# Mutating a nanobody against the protein farnesyltransferase alpha subunit

The binder covers a mostly helical surface on a plant protein farnesyltransferase/geranylgeranyltransferase type-1 subunit alpha, where charged side chains flank serines, a histidine and a hydrophobic patch.

Target sequence: MDDSDGEEVAGQAHRRAEWSDVTPLPQNDGPSPVVPIAYKDDFTETMDLFRAVFHAQERSPRALSLTSHAISLNPGNYTVWQFRRVILEALNVDLLGELDFTQSVSNGNSKNYQLWHHRRWVAEKLGASSTSKELEFTKKILSLDAKHYHAWSHRQWVLQSLGGWEDELNYCDDLL

Starting nanobody: EVQLVESGGGLVQAGGSLRLSCVASGITISGSSLAWYRQPPGNERDWVATIEGSYTMYADSVKGRFTVSRDNAKNTLYLQMNSLEPEDTATYYCWDAWHYIWGQGTLVTVSS

Folding the sequences together gives this model.
Amino acid sequence: MDDSDGEEVAGQAHRRAEWSDVTPLPQNDGPSPVVPIAYKDDFTETMDLFRAVFHAQERSPRALSLTSHAISLNPGNYTVWQFRRVILEALNVDLLGELDFTQSVSNGNSKNYQLWHHRRWVAEKLGASSTSKELEFTKKILSLDAKHYHAWSHRQWVLQSLGGWEDELNYCDDLL
Amino acid sequence: EVQLVESGGGLVQAGGSLRLSCVASGITISGSSLAWYRQPPGNERDWVATIEGSYTMYADSVKGRFTVSRDNAKNTLYLQMNSLEPEDTATYYCWDAWHYIWGQGTLVTVSS
Repeated sequence: MDDSDGEEVAGQAHRRAEWSDVTPLPQNDGPSPVVPIAYKDDFTETMDLFRAVFHAQERSPRALSLTSHAISLNPGNYTVWQFRRVILEALNVDLLGELDFTQSVSNGNSKNYQLWHHRRWVAEKLGASSTSKELEFTKKILSLDAKHYHAWSHRQWVLQSLGGWEDELNYCDDLL
Repeated sequence: EVQLVESGGGLVQAGGSLRLSCVASGITISGSSLAWYRQPPGNERDWVATIEGSYTMYADSVKGRFTVSRDNAKNTLYLQMNSLEPEDTATYYCWDAWHYIWGQGTLVTVSS
């Protein structure tokens, strides 16, 4: 047995111990490509598990953590975001934590449409109690890029749907 | 080398309290999703609590009695267990969901 086989086997054993009841579902991309010497990659393993969990419609705490990991690796996958919402509803968790999660994802990804769609969904469920957090969040992004389309669109939607116009008049005056 | 090491388990009377610790090395816990699981004698490993960022979740059986927290400066995950019952007897494991790593476990025994 060589050293490289031992290390990879140990890593797979740890993942399979947590996920021993799940058969990872590889992406079917057609004919096999030329096989390079490739490093085991966290994204491929995470997405293989996600496909299996999604196919099984598993709505568990571990599935929620898997979606957050998949999003951290690629925030552009709409299916992962959509299933995360299904899991959040099924677990009936406190969505205030989701504001923190989406703010964390926004670092480096603030122009990602899926992020803003998901955050709007969260704010809708939280209702008017989320208004001040949403105005502060958008204000922070706009301070870095005053012409940020998604941040302005979200801010307008918050004011129209959740309220907060009194403080917004002051904010707009400061900008002008 | 990435390790999770649990401590703080032991024997406690029903109604008592214990605080479990899980010290991480080789990774920074602030960038991951961490959880506690427990395995009662002769049973499957059950989820107890999760912390990711400021976001916490609890199994129904422990809500209101257990609190998960972390100290990023000490790279340590905690589980405060109050109002312990004999059904809480188990080996408790720390889990890093993003690195796919288990700790070795710490035994908690709750006597009636």

Numbering runs sequentially along each chain, without an antibody scheme. Every structure and binding outcome here comes from prediction rather than measurement.

At the start, the binder's CDR1 meets target S65, its CDR2 spans L64, S68, V93, G97 and D100, and its CDR3 covers a stretch including R15, T46, H69 and S72. Framework residues touch target E18 and P61. Each variant is compared with the parent sequence, the best design so far.

## M57L+Y100K

This variant's predicted grip on the target is tighter than before. In CDR2, L57 keeps methionine's contact with target V93 and trades L64 for P61. In CDR3, K100 gives up tyrosine's packing against target L49 and H69, keeps the R15 contact and T46 hydrogen bond, and adds an E45 contact and a salt bridge to D42. Lysine plausibly suits these acidic neighbours, though neither mutation can be credited alone. Both carry forward.

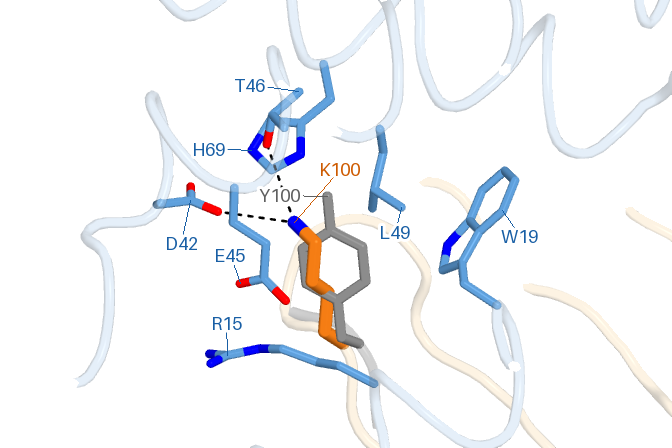
Y100K near target R15, D42, E45 and T46, with the old side chain gray, the new one orange and target residues blue. Dashes in these pictures mark polar contacts in a single prediction; the description keeps to bonds found in a majority of the models.

## S33T+E52L

Predicted affinity is far lower than that of the parent sequence. Binder S33 and E52 originally hydrogen-bond to target S65 and S68, respectively, but the variant cannot be placed reliably. Leucine's side chain cannot hydrogen-bond and threonine adds a branch, so either may be responsible.

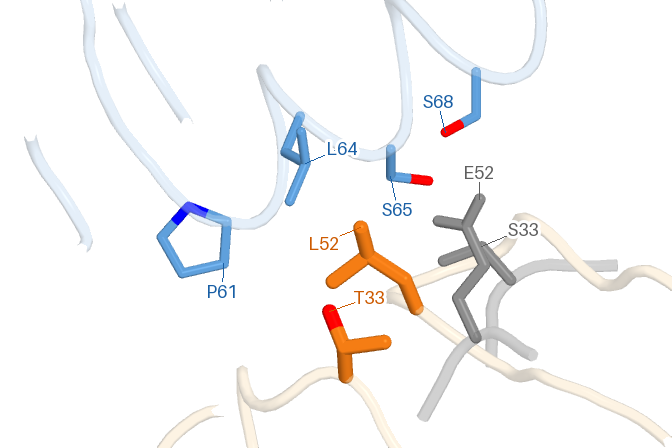
S33T+E52L with target P61, L64, S65 and S68.

## A97K

With A97K, binding would probably be severely compromised. The CDR3 alanine only grazes target S65, and no dependable pose emerges with lysine. There may be too little room for a long, charged side chain.

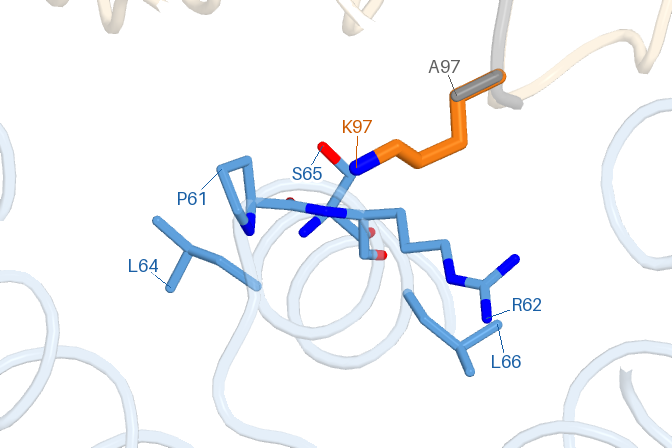
A97K laid onto the earlier design's pose, near target P61, R62 and S65.

## Y55W

Y55W is predicted to be very harmful to binding. The CDR2 tyrosine rests against target V93 and G97 and hydrogen-bonds to the side chain and backbone of E98. Tryptophan instead meets target H69 in a different binding pose, suggesting that the larger ring fits the original site poorly.

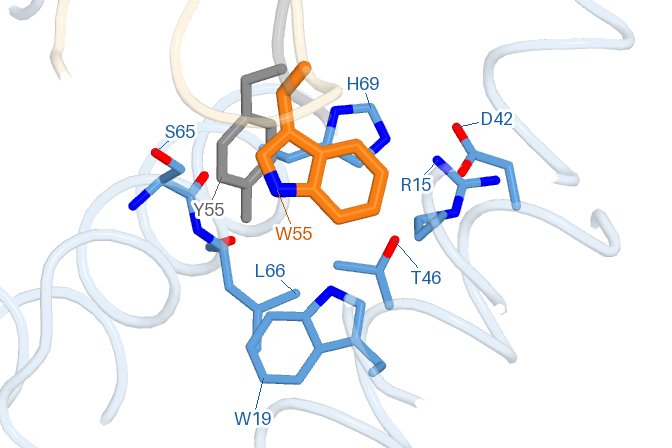
Y55W near target S65, L66 and H69, with the old binder laid onto the new pose.

## S33I

By the model's reckoning, S33I is a much weaker binder than the parent sequence. The hydrogen bond to target S65 disappears, and isoleucine lies against L64 as the binder repositions. A small polar side chain appears to suit this spot better.

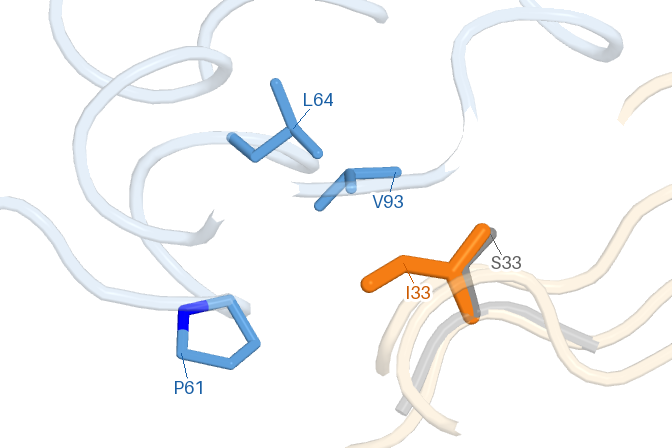
S33I near target P61, L64 and V93, with the old binder laid onto the new pose.

## S54L

Modelled binding by S54L resembles that of the parent sequence. Serine's hydrogen bond to target D100 gives way to packing against G97 and D100. Elsewhere, binder E52 gains a hydrogen bond to target S65, while binder K100 loses its E45 contact and sits near the target's like-charged R15. These changes may cancel, and serine stays.

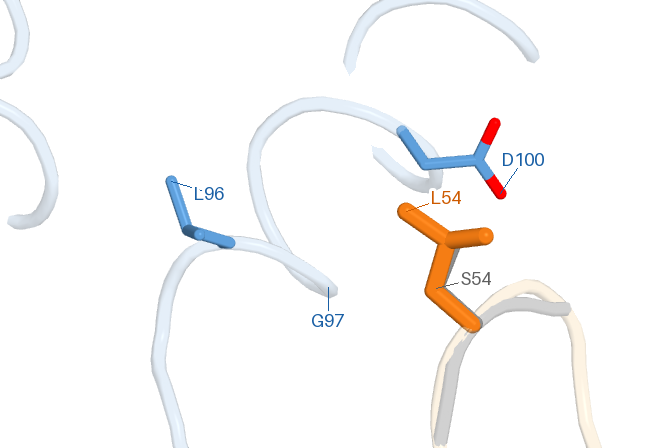
S54L beside target L96, G97 and D100.

## L57I

The computed grip is no tighter or looser than before. Isoleucine keeps leucine's contact with target V93 but loses P61, which suggests some latitude in the shape of this hydrophobic side chain. Leucine is retained.

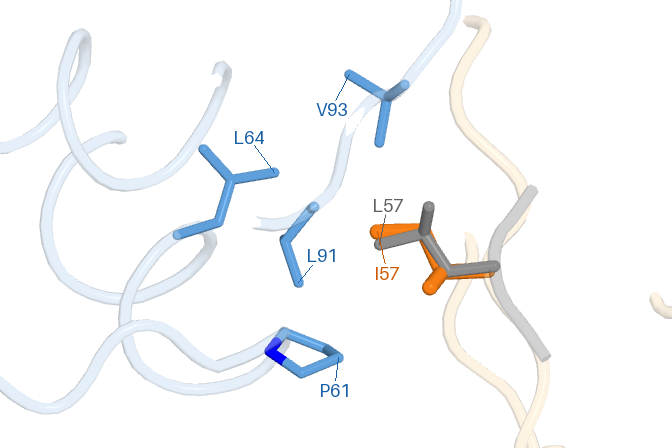
L57I among target P61, L64, L91 and V93.

## S54T

Predicted affinity is similar to that of the parent sequence. Threonine also has a hydroxyl and preserves the hydrogen bond to target D100, while binder L57 loses touch with target P61 at no evident cost. The mutation is not adopted.

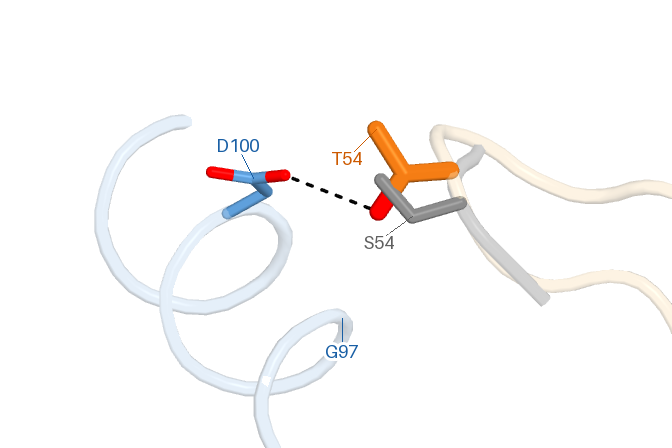
S54T beside target G97 and D100.

## W98Y+K100Y

This pair would probably compromise binding badly. In the parent sequence, W98 lies across target S68, H69 and S72, and K100 bonds to target D42 and T46. The variant has no trustworthy pose. Because the starting design accommodates Y100, suspicion falls on the smaller ring at 98, but the two effects are not separated.

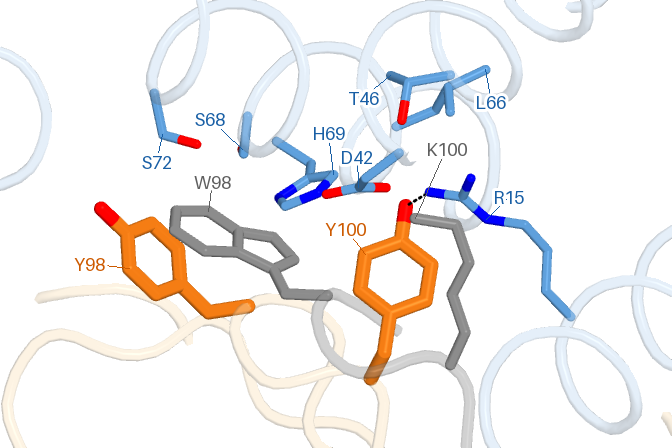
W98Y+K100Y with target D42, T46, S68, H69 and S72.

## W95L

For binding to the target, W95L is predicted to be beneficial. Tryptophan and leucine both sit against target E18, so the contacts do not explain the gain. A smaller side chain may simply fit more easily at the base of CDR3. L95 joins the parent sequence.

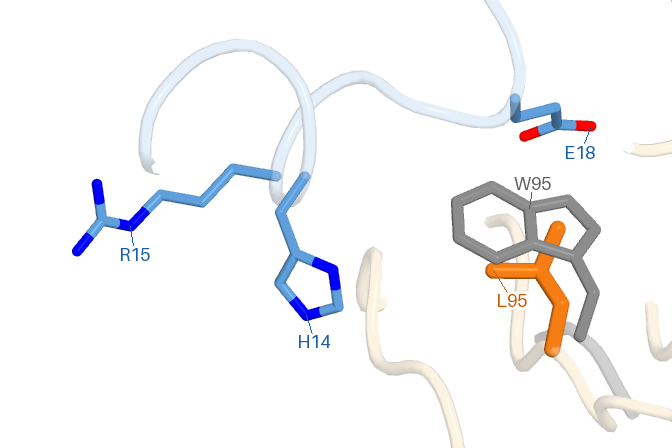
W95L beside target H14, R15 and E18.

## S54R+Y55E

The model rates this variant a far weaker binder than the parent sequence. Beforehand, binder S54 bonds to target D100 and binder Y55 engages V93, G97 and E98. Afterwards, no convincing placement is found. Glutamate could be repelled by target E98, although the bulky arginine may also contribute.

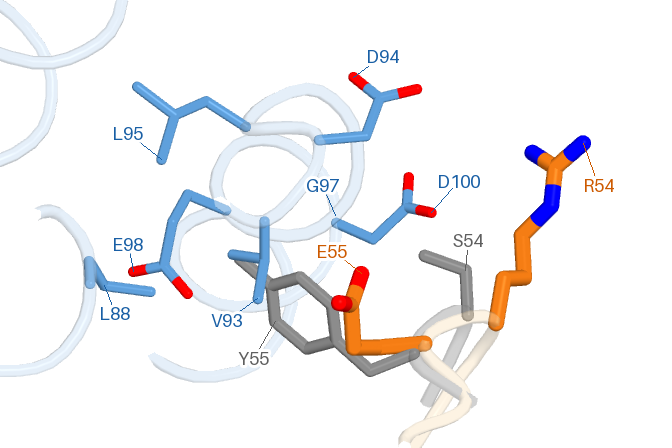
S54R+Y55E laid onto the earlier design's pose, near target V93, E98 and D100.

## Y55T

Predicted binding by Y55T surpasses that of the parent sequence. Threonine gives up tyrosine's hydrogen bonds to target E98 and only brushes V93, G97 and E98. However, binder L57 picks up packing against target V93, and binder W98 gains a hydrogen bond to target S68. Removing the ring may let the rest of the interface settle, so even a residue with many contacts can be worth replacing. T55 carries forward.

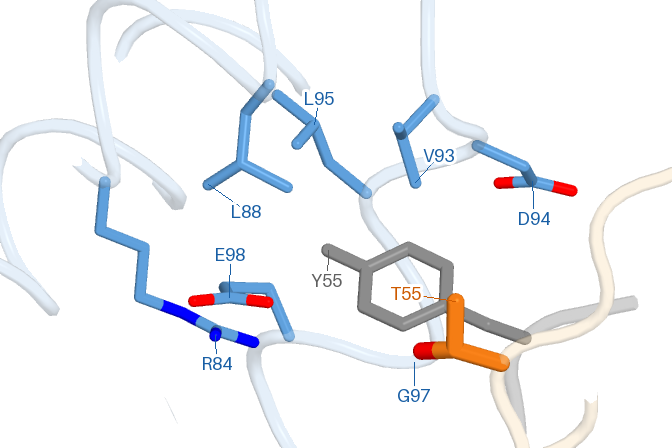
Y55T near target V93, G97 and E98.

## S54G

The modelled grip is about as tight as before. Glycine loses the hydrogen bond to target D100 and scarcely reaches it or G97. Possibly in compensation, binder S33 gains packing against target S65, and binder E52 forms a salt bridge with target R84. The parent sequence is unchanged.

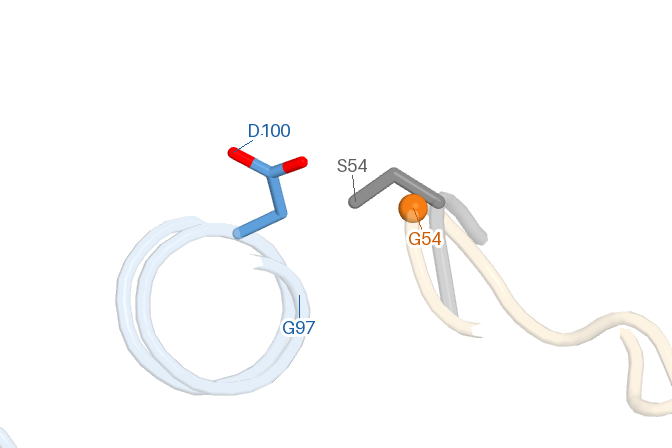
S54G beside target G97 and D100.

## L57T

Computed affinity falls far below that of the parent sequence. Leucine nestles against target P61 and V93, whereas the threonine variant yields no reliable pose. Since methionine, leucine and isoleucine are all accommodated, threonine is probably too short or too polar for this patch.

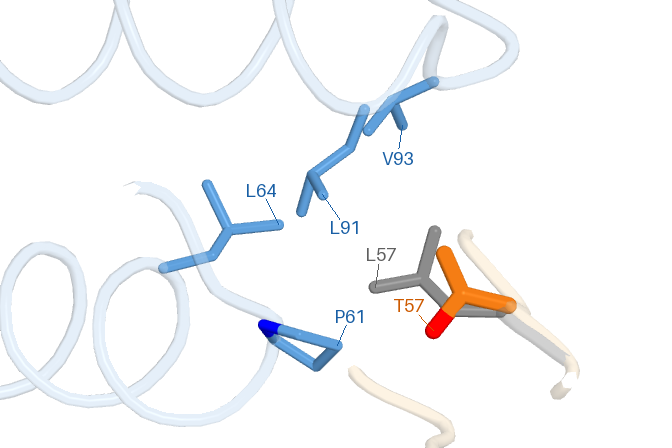
L57T laid onto the earlier design's pose, among target P61, L64, L91 and V93.

## S54D

S54D would probably impair binding greatly. Serine hydrogen-bonds to target D100, but with aspartate the binder's position becomes uncertain. Leucine, threonine and glycine are all tolerated here, which points to repulsion between carboxylates rather than size or the lost bond.

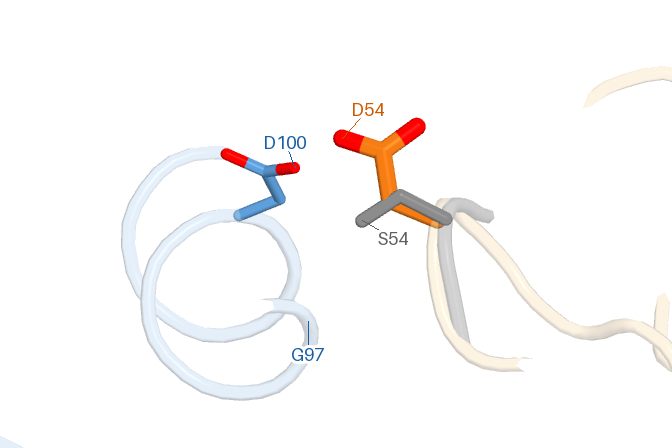
S54D laid onto the earlier design's pose, beside target G97 and D100.

## T50I

T50I is predicted to harm binding. The CDR2 threonine lightly touches target P61 and S65, while isoleucine meets W165 and L169 in a different pose. Extra hydrophobic bulk may disturb the original fit or favor another surface. Threonine stays.

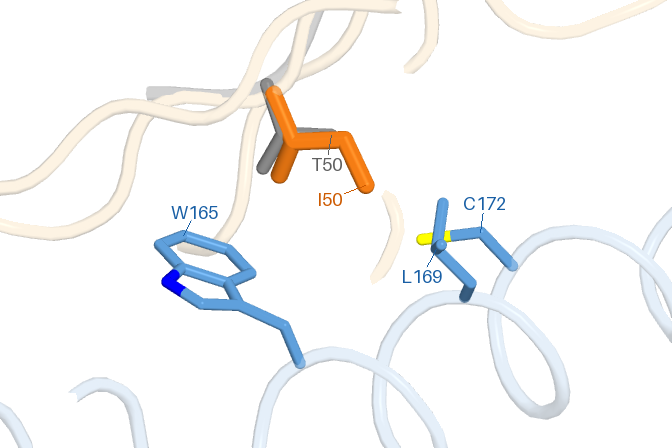
T50I near target W165, L169 and C172, with the old binder laid onto the new pose.

## Y55T+M57L+W95L+Y100K

The best design overall carries these four mutations. It is predicted to bind far better than the starting nanobody, with a confidently modelled interface.

Final sequence: EVQLVESGGGLVQAGGSLRLSCVASGITISGSSLAWYRQPPGNERDWVATIEGSTTLYADSVKGRFTVSRDNAKNTLYLQMNSLEPEDTATYYCLDAWHKIWGQGTLVTVSS

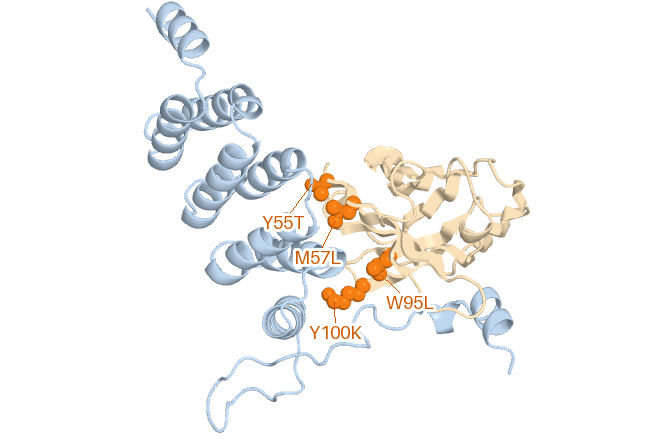
The whole final complex, with the target pale blue, the binder pale orange and side chains that differ from the start as orange spheres.

## What this target wants from a binder

In CDR3, the predictions favor a design with lysine at 100 facing target D42 and E45, tryptophan at 98 across target S68, H69 and S72, and leucine at 95 against target E18. Binder S33 and E52 supply hydrogen bonds to target S65 and S68. From the framework, W47 rests on target P61, and W102 on target H14 and E18.

In CDR2, they favor a hydrophobic residue such as leucine or isoleucine at 57 against target V93, and threonine over an aromatic ring at 55. Position 54 accepts several uncharged residues, so its hydrogen bond to target D100 appears dispensable.

The predictions argue against aspartate at binder position 54, a short polar residue at 57, tryptophan at 55, and bulkier replacements such as isoleucine at 33 or 50 and lysine at 97. S33T+E52L, W98Y+K100Y and S54R+Y55E are also disfavored, though only as pairs whose individual effects remain unknown.